Scientist: How does a nanobody grip a surface where exposed hydrophobic side chains sit right beside charged ones? That is the problem at a largely helical site on the phosphopantetheine binding protein of Anaerobacterium chartisolvens.

The target is: MEIDYVRTVIKQLILKKAECPEFKDDIDLFSTGLNLNSIQYIELVVEIETKFGIKFDNKDLLIDAFNNVGELVRYVFSKVELKHKQE

The starting nanobody is: QVQLQESGGGLEQPGGSLRLSCATSGVTSEILARGWYRQAPGKQRELVATFLRFGSTDYADFVEGRFTISRDNAKNTVYLQMNGLRPEDTAVYYCHALIRGPSGYGKEHYWGQGTQVTVSS

The two are predicted to dock like this:
């Protein structure tokens, strides 16, 4: 599974919640960027978990765990790769 | 059968105070968030305040330090202390919980029936 696929899926999930039609990977998830509130962030994480069959570590469920979309994408990709190595 | 039951709404003057309560029962999966939303006539429902996992809290910007969320875990109850009330705080206030789905994946939103808060001079 390629990181570009992971990025595409995550951006599609984000577009269902945010009113920003286009954004770069360096956009902030919250008030200075996508303007997600804390509940929308948790929803996004849970939707990502379901889509990829992964689980975020507890510390990474915190609202300030990721500075931007790019960090989130790289985190998810690393979890997907780890899952595939263990299978 | 997750149930959320609000109480404590009512009529108040500007500058007054109210305390909302929400008792939770029937929870069998992880609670991801629990708190309060509000909806004024003709507006979308909006987050007011919530507990997140691990005890952190989040407040909407419009709260401006006037409301405080708290909890009593022995009673499975969450409270919203509302001070410095303004006419623009007039809305139906809903207790809300976000709960992980039974498979360990997914999530569901649960809502109480709402309690009316009216602030008028």
């Amino acid at each position: 599974m390629e990181i570009d696929y992971v990025r595409t899926v995550i951006k599609q999930l984000i577009l269902k919640k945010a009113e920003c039609p286009e954004f770069k990977d360096d956009i902030d998830l919250f008030s200075t960027g996508l303007n997600l509130n804390s509940i929308q962030y948790i929803e996004l994480v849970v939707e990502i978990e379901t889509k990829f069959g992964i689980k975020f570590d507890n510390k990474d469920l915190l609202i300030d765990a990721f500075n931007n979309v790019g960090e989130l994408v790289r985190y998810v990709f690393s979890k997907v790769e780890l899952k595939h190595k263990q299978e | 059968q997750v149930q959320l039951q609000e109480s404590g709404g009512g009529l108040e003057q500007p500058g007054g105070s109210l305390r909302l309560s929400c008792a939770t029962s029937g929870v069998t999966s992880e609670i991801l968030a629990r708190g309060w939303y509000r909806q004024a006539p003709g507006k979308q429902r909006e987050l007011v305040a919530t507990f997140l996992r691990f005890g952190s809290t989040d407040y909407a910007d419009f709260v401006e330090g006037r409301f405080t969320i708290s909890r009593d875990n022995a009673k499975n109850t969450v409270y919203l202390q509302m001070n410095g009330l303004r006419p623009e705080d007039t809305a139906v206030y809903y207790c809300h919980a976000l709960i992980r789905g039974p498979s360990g994946y997914g999530k569901e939103h649960y809502w109480g029936q709402g309690t009316q808060v009216t602030v008028s001079s």

Colleague: It has to cover I39, I42 and V46 while accommodating the acids E43, E47 and E49. All structures and outcomes here are model predictions, not experimental results. Numbering runs sequentially along each chain, with no antibody scheme, and each variant is compared with the template, the best design so far.

Scientist: I only have budget for variants that improve binding. The binder's T50, in CDR2, rests against the target's I39. Does T50Y qualify?

Colleague: It doesn't; predicted binding goes down. No reliable bound arrangement emerges, perhaps because a tyrosine ring is too large for the space threonine fills.

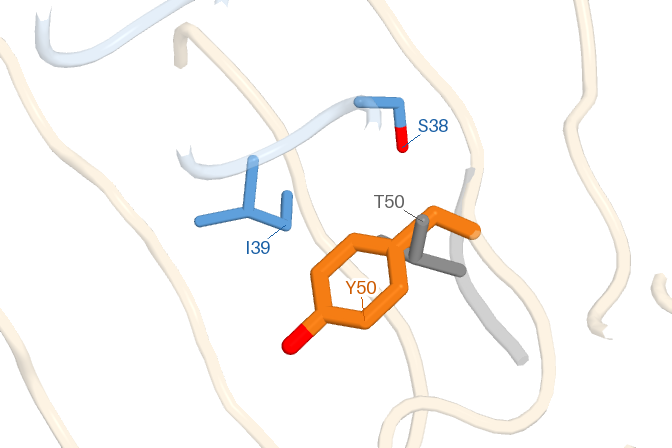
T50Y beside target S38 and I39, with the old side chain gray, the new one orange and target residues blue. Here and below, any dashes link polar atoms that lie close in one sampled model; the discussion ignores those that don't recur across predictions.

Scientist: R100, in CDR3, forms a salt bridge with target E49, though it also lies near the positive K55. Say we engineer in R100H. Gain, loss, or no real change?

Colleague: A large predicted loss, with no dependable docking. Histidine is shorter and mostly neutral, so it probably cannot maintain the pairing with E49.

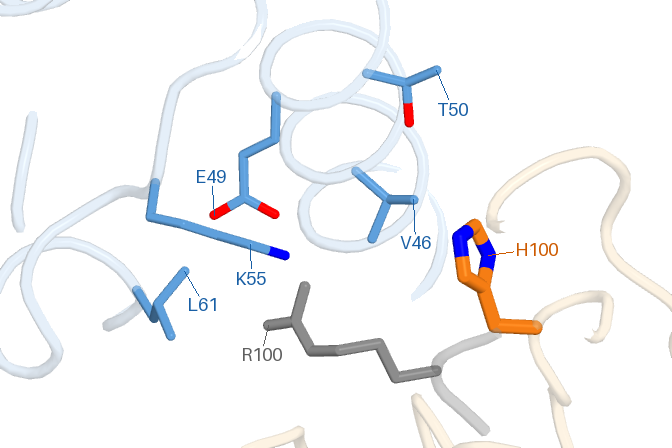
R100H with target V46, E49, K55 and L61.

Scientist: R53, in CDR2, hydrogen-bonds to target N58 and lies against L61. Does R53V hurt or help?

Colleague: It helps, by prediction, and this variant becomes the template. Valine only grazes L61 and L62, but the binder's neighboring L52 now reaches target I42. A compact side chain may let the loop settle closer, outweighing the lost hydrogen bond.

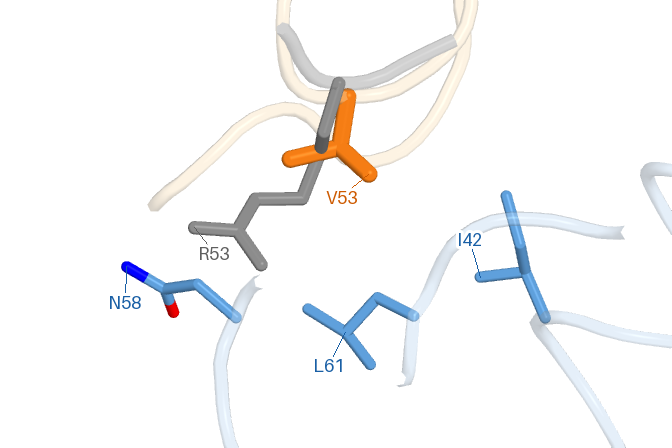
R53V with target I42, N58 and L61.

Scientist: Back to the binder's R100 and its bridge to E49. Should I expect R100K to leave binding intact, or change it?

Colleague: Expect a change for the worse. Lysine still pairs with E49 near K55. The binder even adds contacts, from L47 to target N37 and from K107 to target E43, so contacts don't explain the drop. Arginine's broad, flat tip may matter beyond its charge.

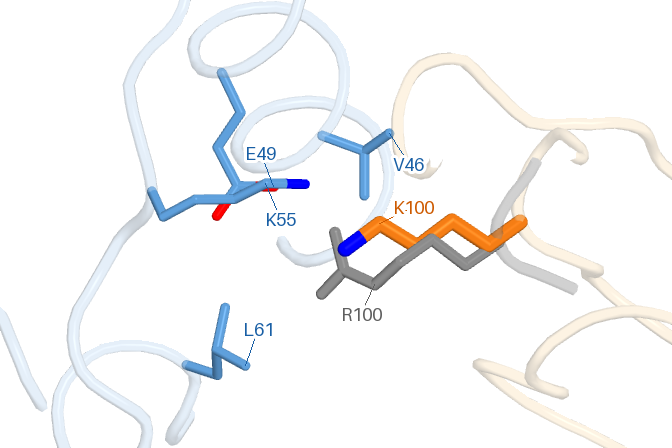
R100K with target V46, E49, K55 and L61.

Scientist: L32, in CDR1, leans on target I42. What happens if we go with L32H?

Colleague: Modelled binding gets much weaker, and the nanobody's placement becomes uncertain. A polar ring is probably a poor partner for isoleucine, whose side chain offers no hydrogen bonds.

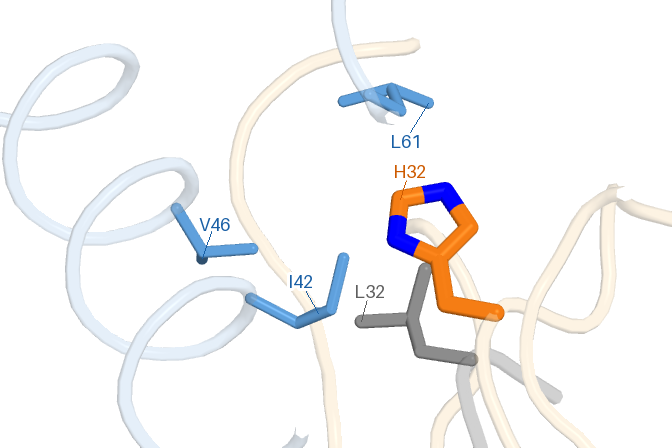
L32H with target I42, V46 and L61.

Scientist: The binder's D58 touches and hydrogen-bonds to target S38, while the backbone of its G104 bonds to target K55. Is it true that D58E/G104R leaves binding unaffected?

Colleague: No, predicted binding drops sharply, and no convincing complex forms. The longer acid might overshoot S38, or arginine might strain CDR3 where glycine fits. The pair doesn't separate those possibilities.

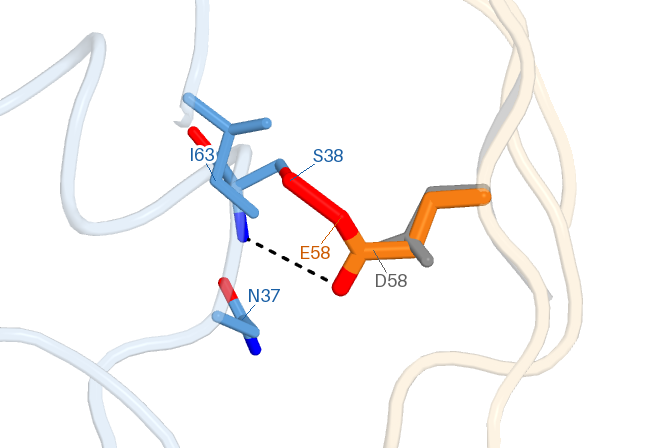
D58E with target N37, S38 and I63.

Scientist: In the template's CDR2, F54 contacts target N58, L61 and L62, while S56 has no lasting partner. Does F54H/S56G earn a place in my budget?

Colleague: It does; predicted binding goes up, and both mutations join the template. H54 stays against N58 and L61 but gives up L62, and G56 makes no steady contact. That doesn't explain the gain. Glycine may ease the loop's turn, but neither mutation can be credited alone.

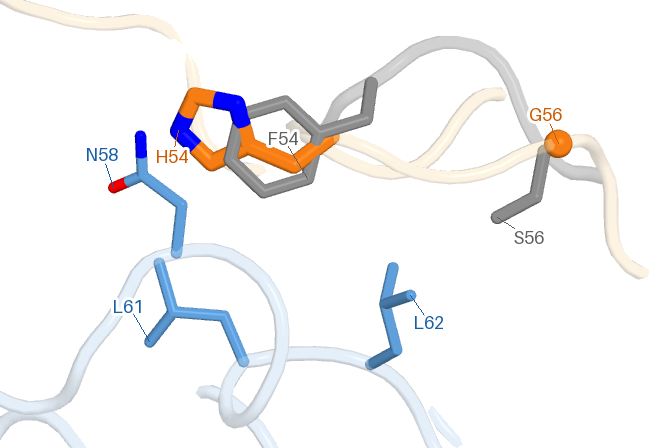
F54H/S56G with target N58, L61 and L62.

Scientist: Y105, in CDR3, lies across target E49, T50, G53 and K55 and hydrogen-bonds to the G53 backbone. Is Y105H a gain, a loss, or no real change?

Colleague: A predicted loss. Histidine keeps only the contacts with target T50 and G53. The smaller ring apparently cannot cover the patch or reach the backbone as tyrosine's hydroxyl does.

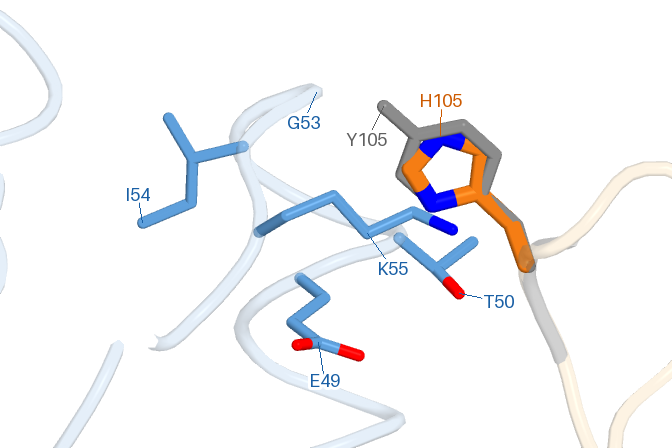
Y105H with target E49, T50, G53 and K55.

Scientist: Next door, G104 makes that backbone hydrogen bond to target K55. Say whether G104P hurts or helps.

Colleague: It hurts in the model. Proline loses the bond and just brushes target T50. The binder's Y105 also loses its hold on E49, T50 and the G53 backbone. Proline has no amide hydrogen and restricts the backbone, so it likely reshapes the loop and displaces its neighbor.

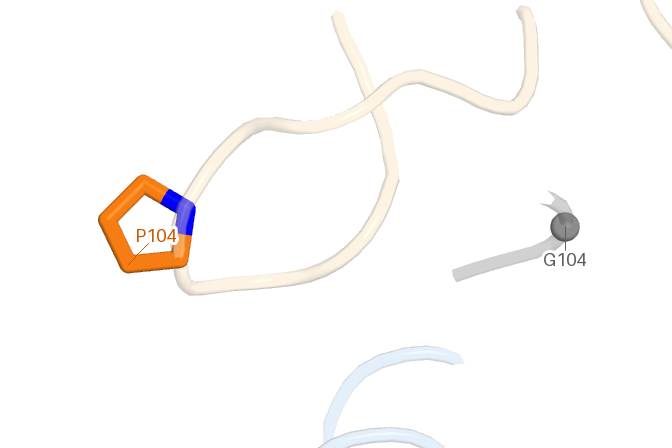
G104P, with the old binder laid onto the new pose and no target residue near enough to draw.

Scientist: The binder's D58 bonds to target S38, and its L98, in CDR3, sits against target I42. Would D58I/L98H leave binding intact, or change it?

Colleague: Change it, much for the worse, says the prediction, which finds no trustworthy pose. Isoleucine's side chain cannot hydrogen-bond to S38, and histidine brings polarity to I42. Either or both could be responsible.

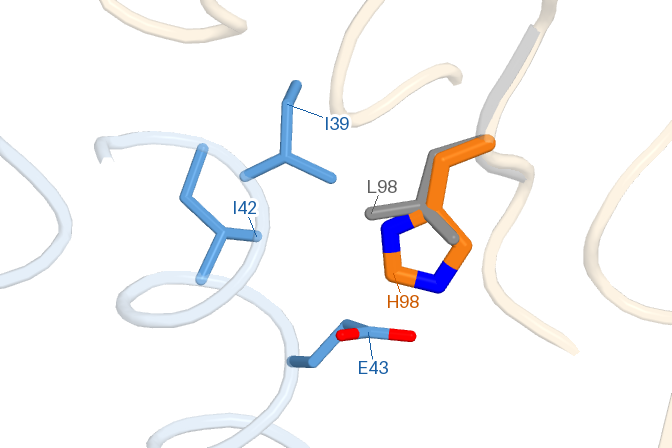
L98H with target I39, I42 and E43, the variant laid onto the earlier design's pose.

Scientist: What happens with Y105N, replacing the binder ring that spans target E49, T50, G53 and K55?

Colleague: Predicted binding gets weaker. Asparagine merely skims target T50 and K55. As with histidine, a polar group seems insufficient without tyrosine's length and surface.

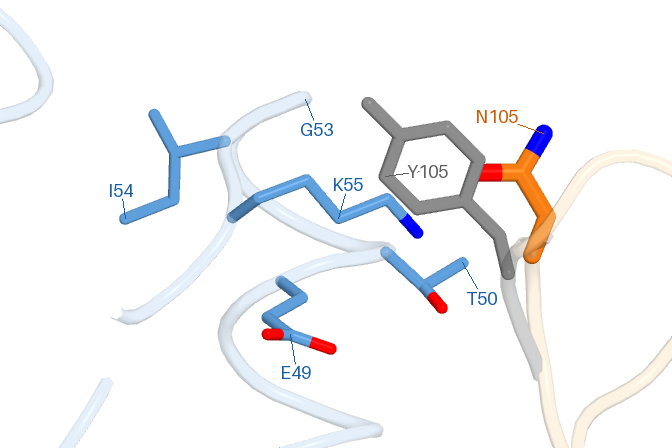
Y105N with target E49, T50, G53 and K55.

Scientist: The template's L52 touches target S38 and I42. Is binding unaffected by L52S?

Colleague: No, computed binding falls steeply, leaving no well-defined complex. Serine is small and polar, so it probably removes part of the hydrophobic cover over I42.

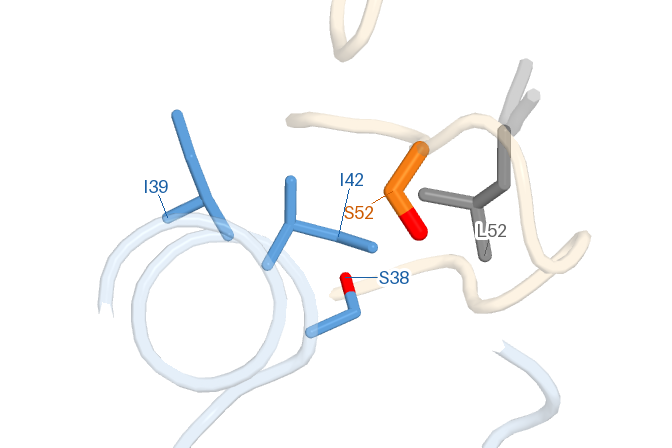
L52S with target S38, I39 and I42.

Scientist: L98R/Y105L changes the binder's leucine on I42 and its tyrosine bonded to the G53 backbone. Does that qualify for my budget?

Colleague: It doesn't; predicted binding goes far down, and the docking is unresolved. Arginine puts charge by a hydrophobic residue, while leucine lacks tyrosine's ring and hydroxyl. Both are plausible costs, but their shares are unknown.

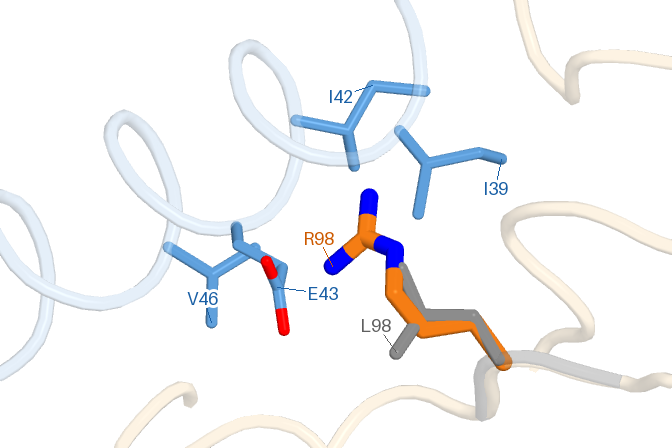
L98R with target I39, I42, E43 and V46, the variant laid onto the earlier design's pose.

Scientist: Say we engineer in L98F/G106W. The binder's L98 meets I42, and its G106 makes a backbone hydrogen bond to target T50. Gain, loss, or no real change?

Colleague: A large predicted loss, without a credible bound structure. Both mutations add bulk, so crowding is a reasonable guess, and losing glycine could also distort the loop.

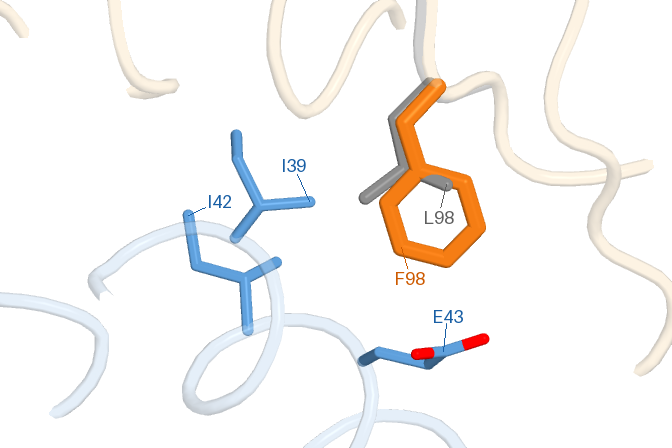
L98F with target I39, I42 and E43.

Scientist: K107, in CDR3, runs along target E43, V46 and E47 and forms a salt bridge with E47. Does K107Y hurt or help?

Colleague: It helps greatly in the prediction and enters the template. Tyrosine touches the same residues and replaces the salt bridge with a hydrogen bond to E47. Its rigid ring probably covers V46 and the glutamates' carbon stems better, and a salt bridge exposed to water is often worth little.

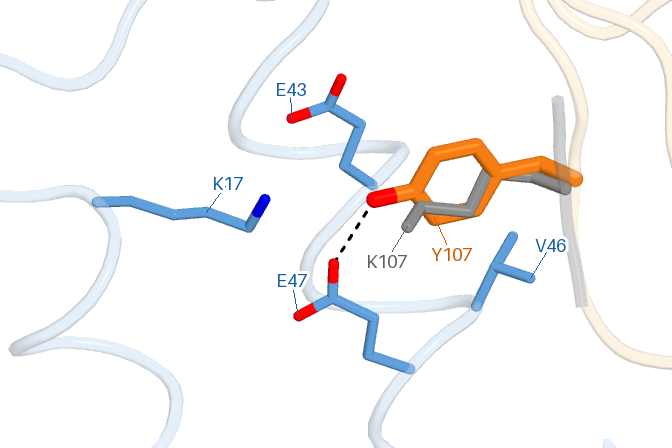
K107Y with target K17, E43, V46 and E47.

Scientist: On this template, should I expect L98R alone, replacing the leucine against I42, to leave binding intact?

Colleague: Expect a large change for the worse. Arginine leaves I42 and forms a salt bridge with target E43, while the binder's H109 loses its hydrogen bond to that glutamate. The new ion pair apparently cannot repay the interactions it displaces.

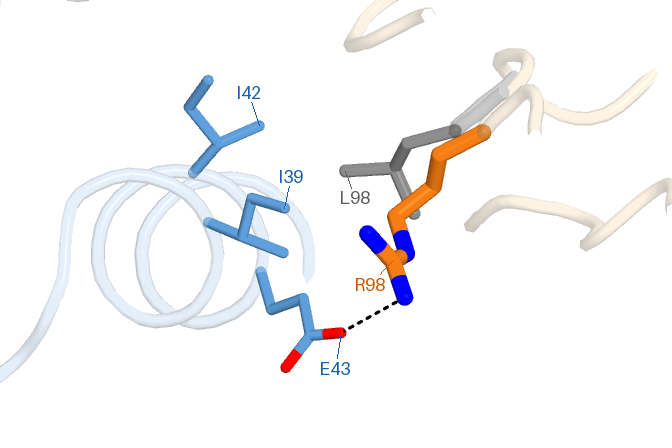
L98R with target I39, I42 and E43.

Scientist: With the binder's L98 on I42, and its Y107 over E43, V46 and E47, what happens if we go with L98F/Y107H?

Colleague: Modelled binding gets weaker. Phenylalanine touches I39, I42 and E43. Histidine keeps tyrosine's neighbors but hydrogen-bonds to E43 instead of E47. The smaller ring at 107 or crowding at 98 could be the cost; touching more residues need not mean fitting better.

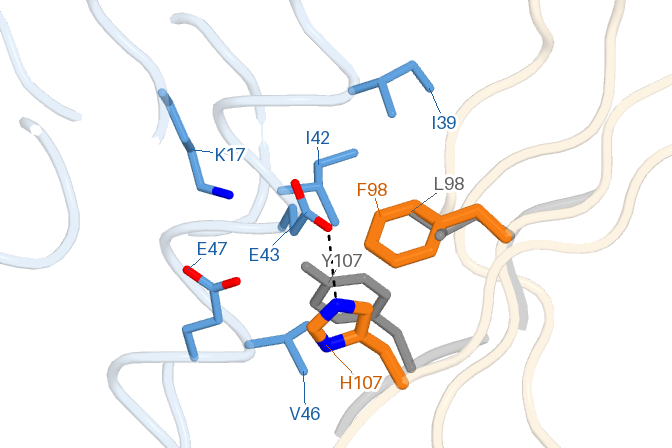
L98F/Y107H with target I39, I42, E43, V46 and E47.

Scientist: Is it true that Y107D, replacing the binder ring that covers V46 and bonds to E47, leaves binding unaffected?

Colleague: No, predicted binding drops. Aspartate touches only V46, and the binder's L52 slips off I42. A short acid probably covers too little and is repelled by E43 and E47.

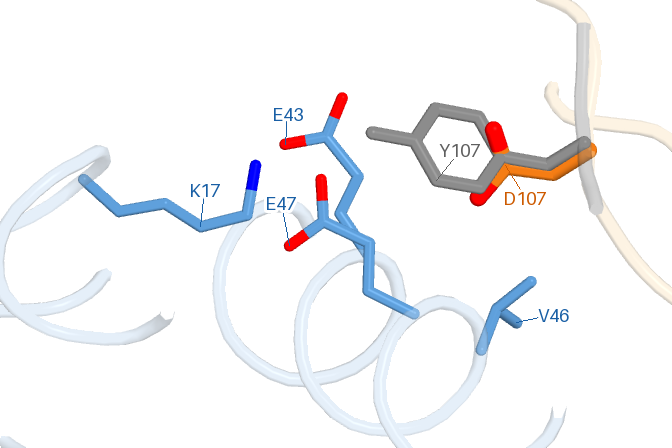
Y107D with target K17, E43, V46 and E47.

Scientist: Which design comes out best overall?

Colleague: The one carrying R53V/F54H/S56G/K107Y. Its predicted binding is far better than the starting nanobody's, and its interface is modelled with confidence.

Its sequence is: QVQLQESGGGLEQPGGSLRLSCATSGVTSEILARGWYRQAPGKQRELVATFLVHGGTDYADFVEGRFTISRDNAKNTVYLQMNGLRPEDTAVYYCHALIRGPSGYGYEHYWGQGTQVTVSS

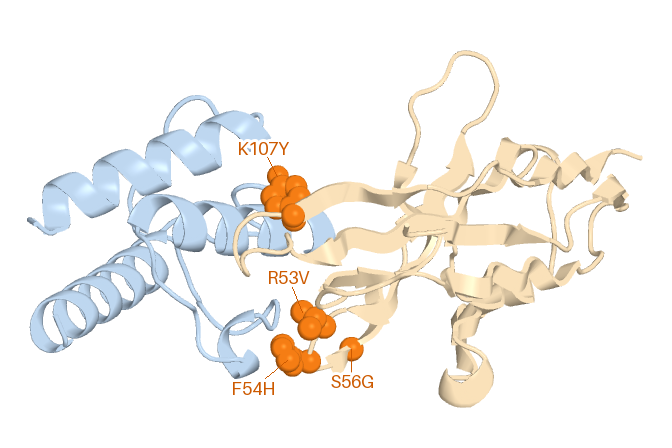
The whole final complex, with the target pale blue, the binder pale orange and the side chains that differ from the start as orange spheres.

Scientist: So what does this target want from a binder?

Colleague: The predictions favor hydrophobic cover over target I42, supplied by the binder's leucines at 32, 52 and 98, with framework L47 and a compact T50 against target I39. In CDR3 they favor tyrosines that combine broad contact with a hydrogen bond: Y105 reaching the target's G53 backbone, and Y107 lying over V46 and bonding to E47. Arginine is preferred at 100, opposite E49, and H109 supplies a bond to E43.

In CDR2, valine is favored over arginine at 53, beside target L61, and H54 with G56 is supported only as a pair. Keeping D58 and the backbone-bonding glycines at 104 and 106 looks prudent, though of these only G104 is changed on its own.

The predictions argue against polar or charged replacements for the leucines around I42, a bulky ring at binder position 50, proline at 104, and smaller side chains in place of either tyrosine. They also warn against matching every target acid with a positive charge: at both 98 and 107, a neutral side chain that fits the surface does better than one that makes a salt bridge.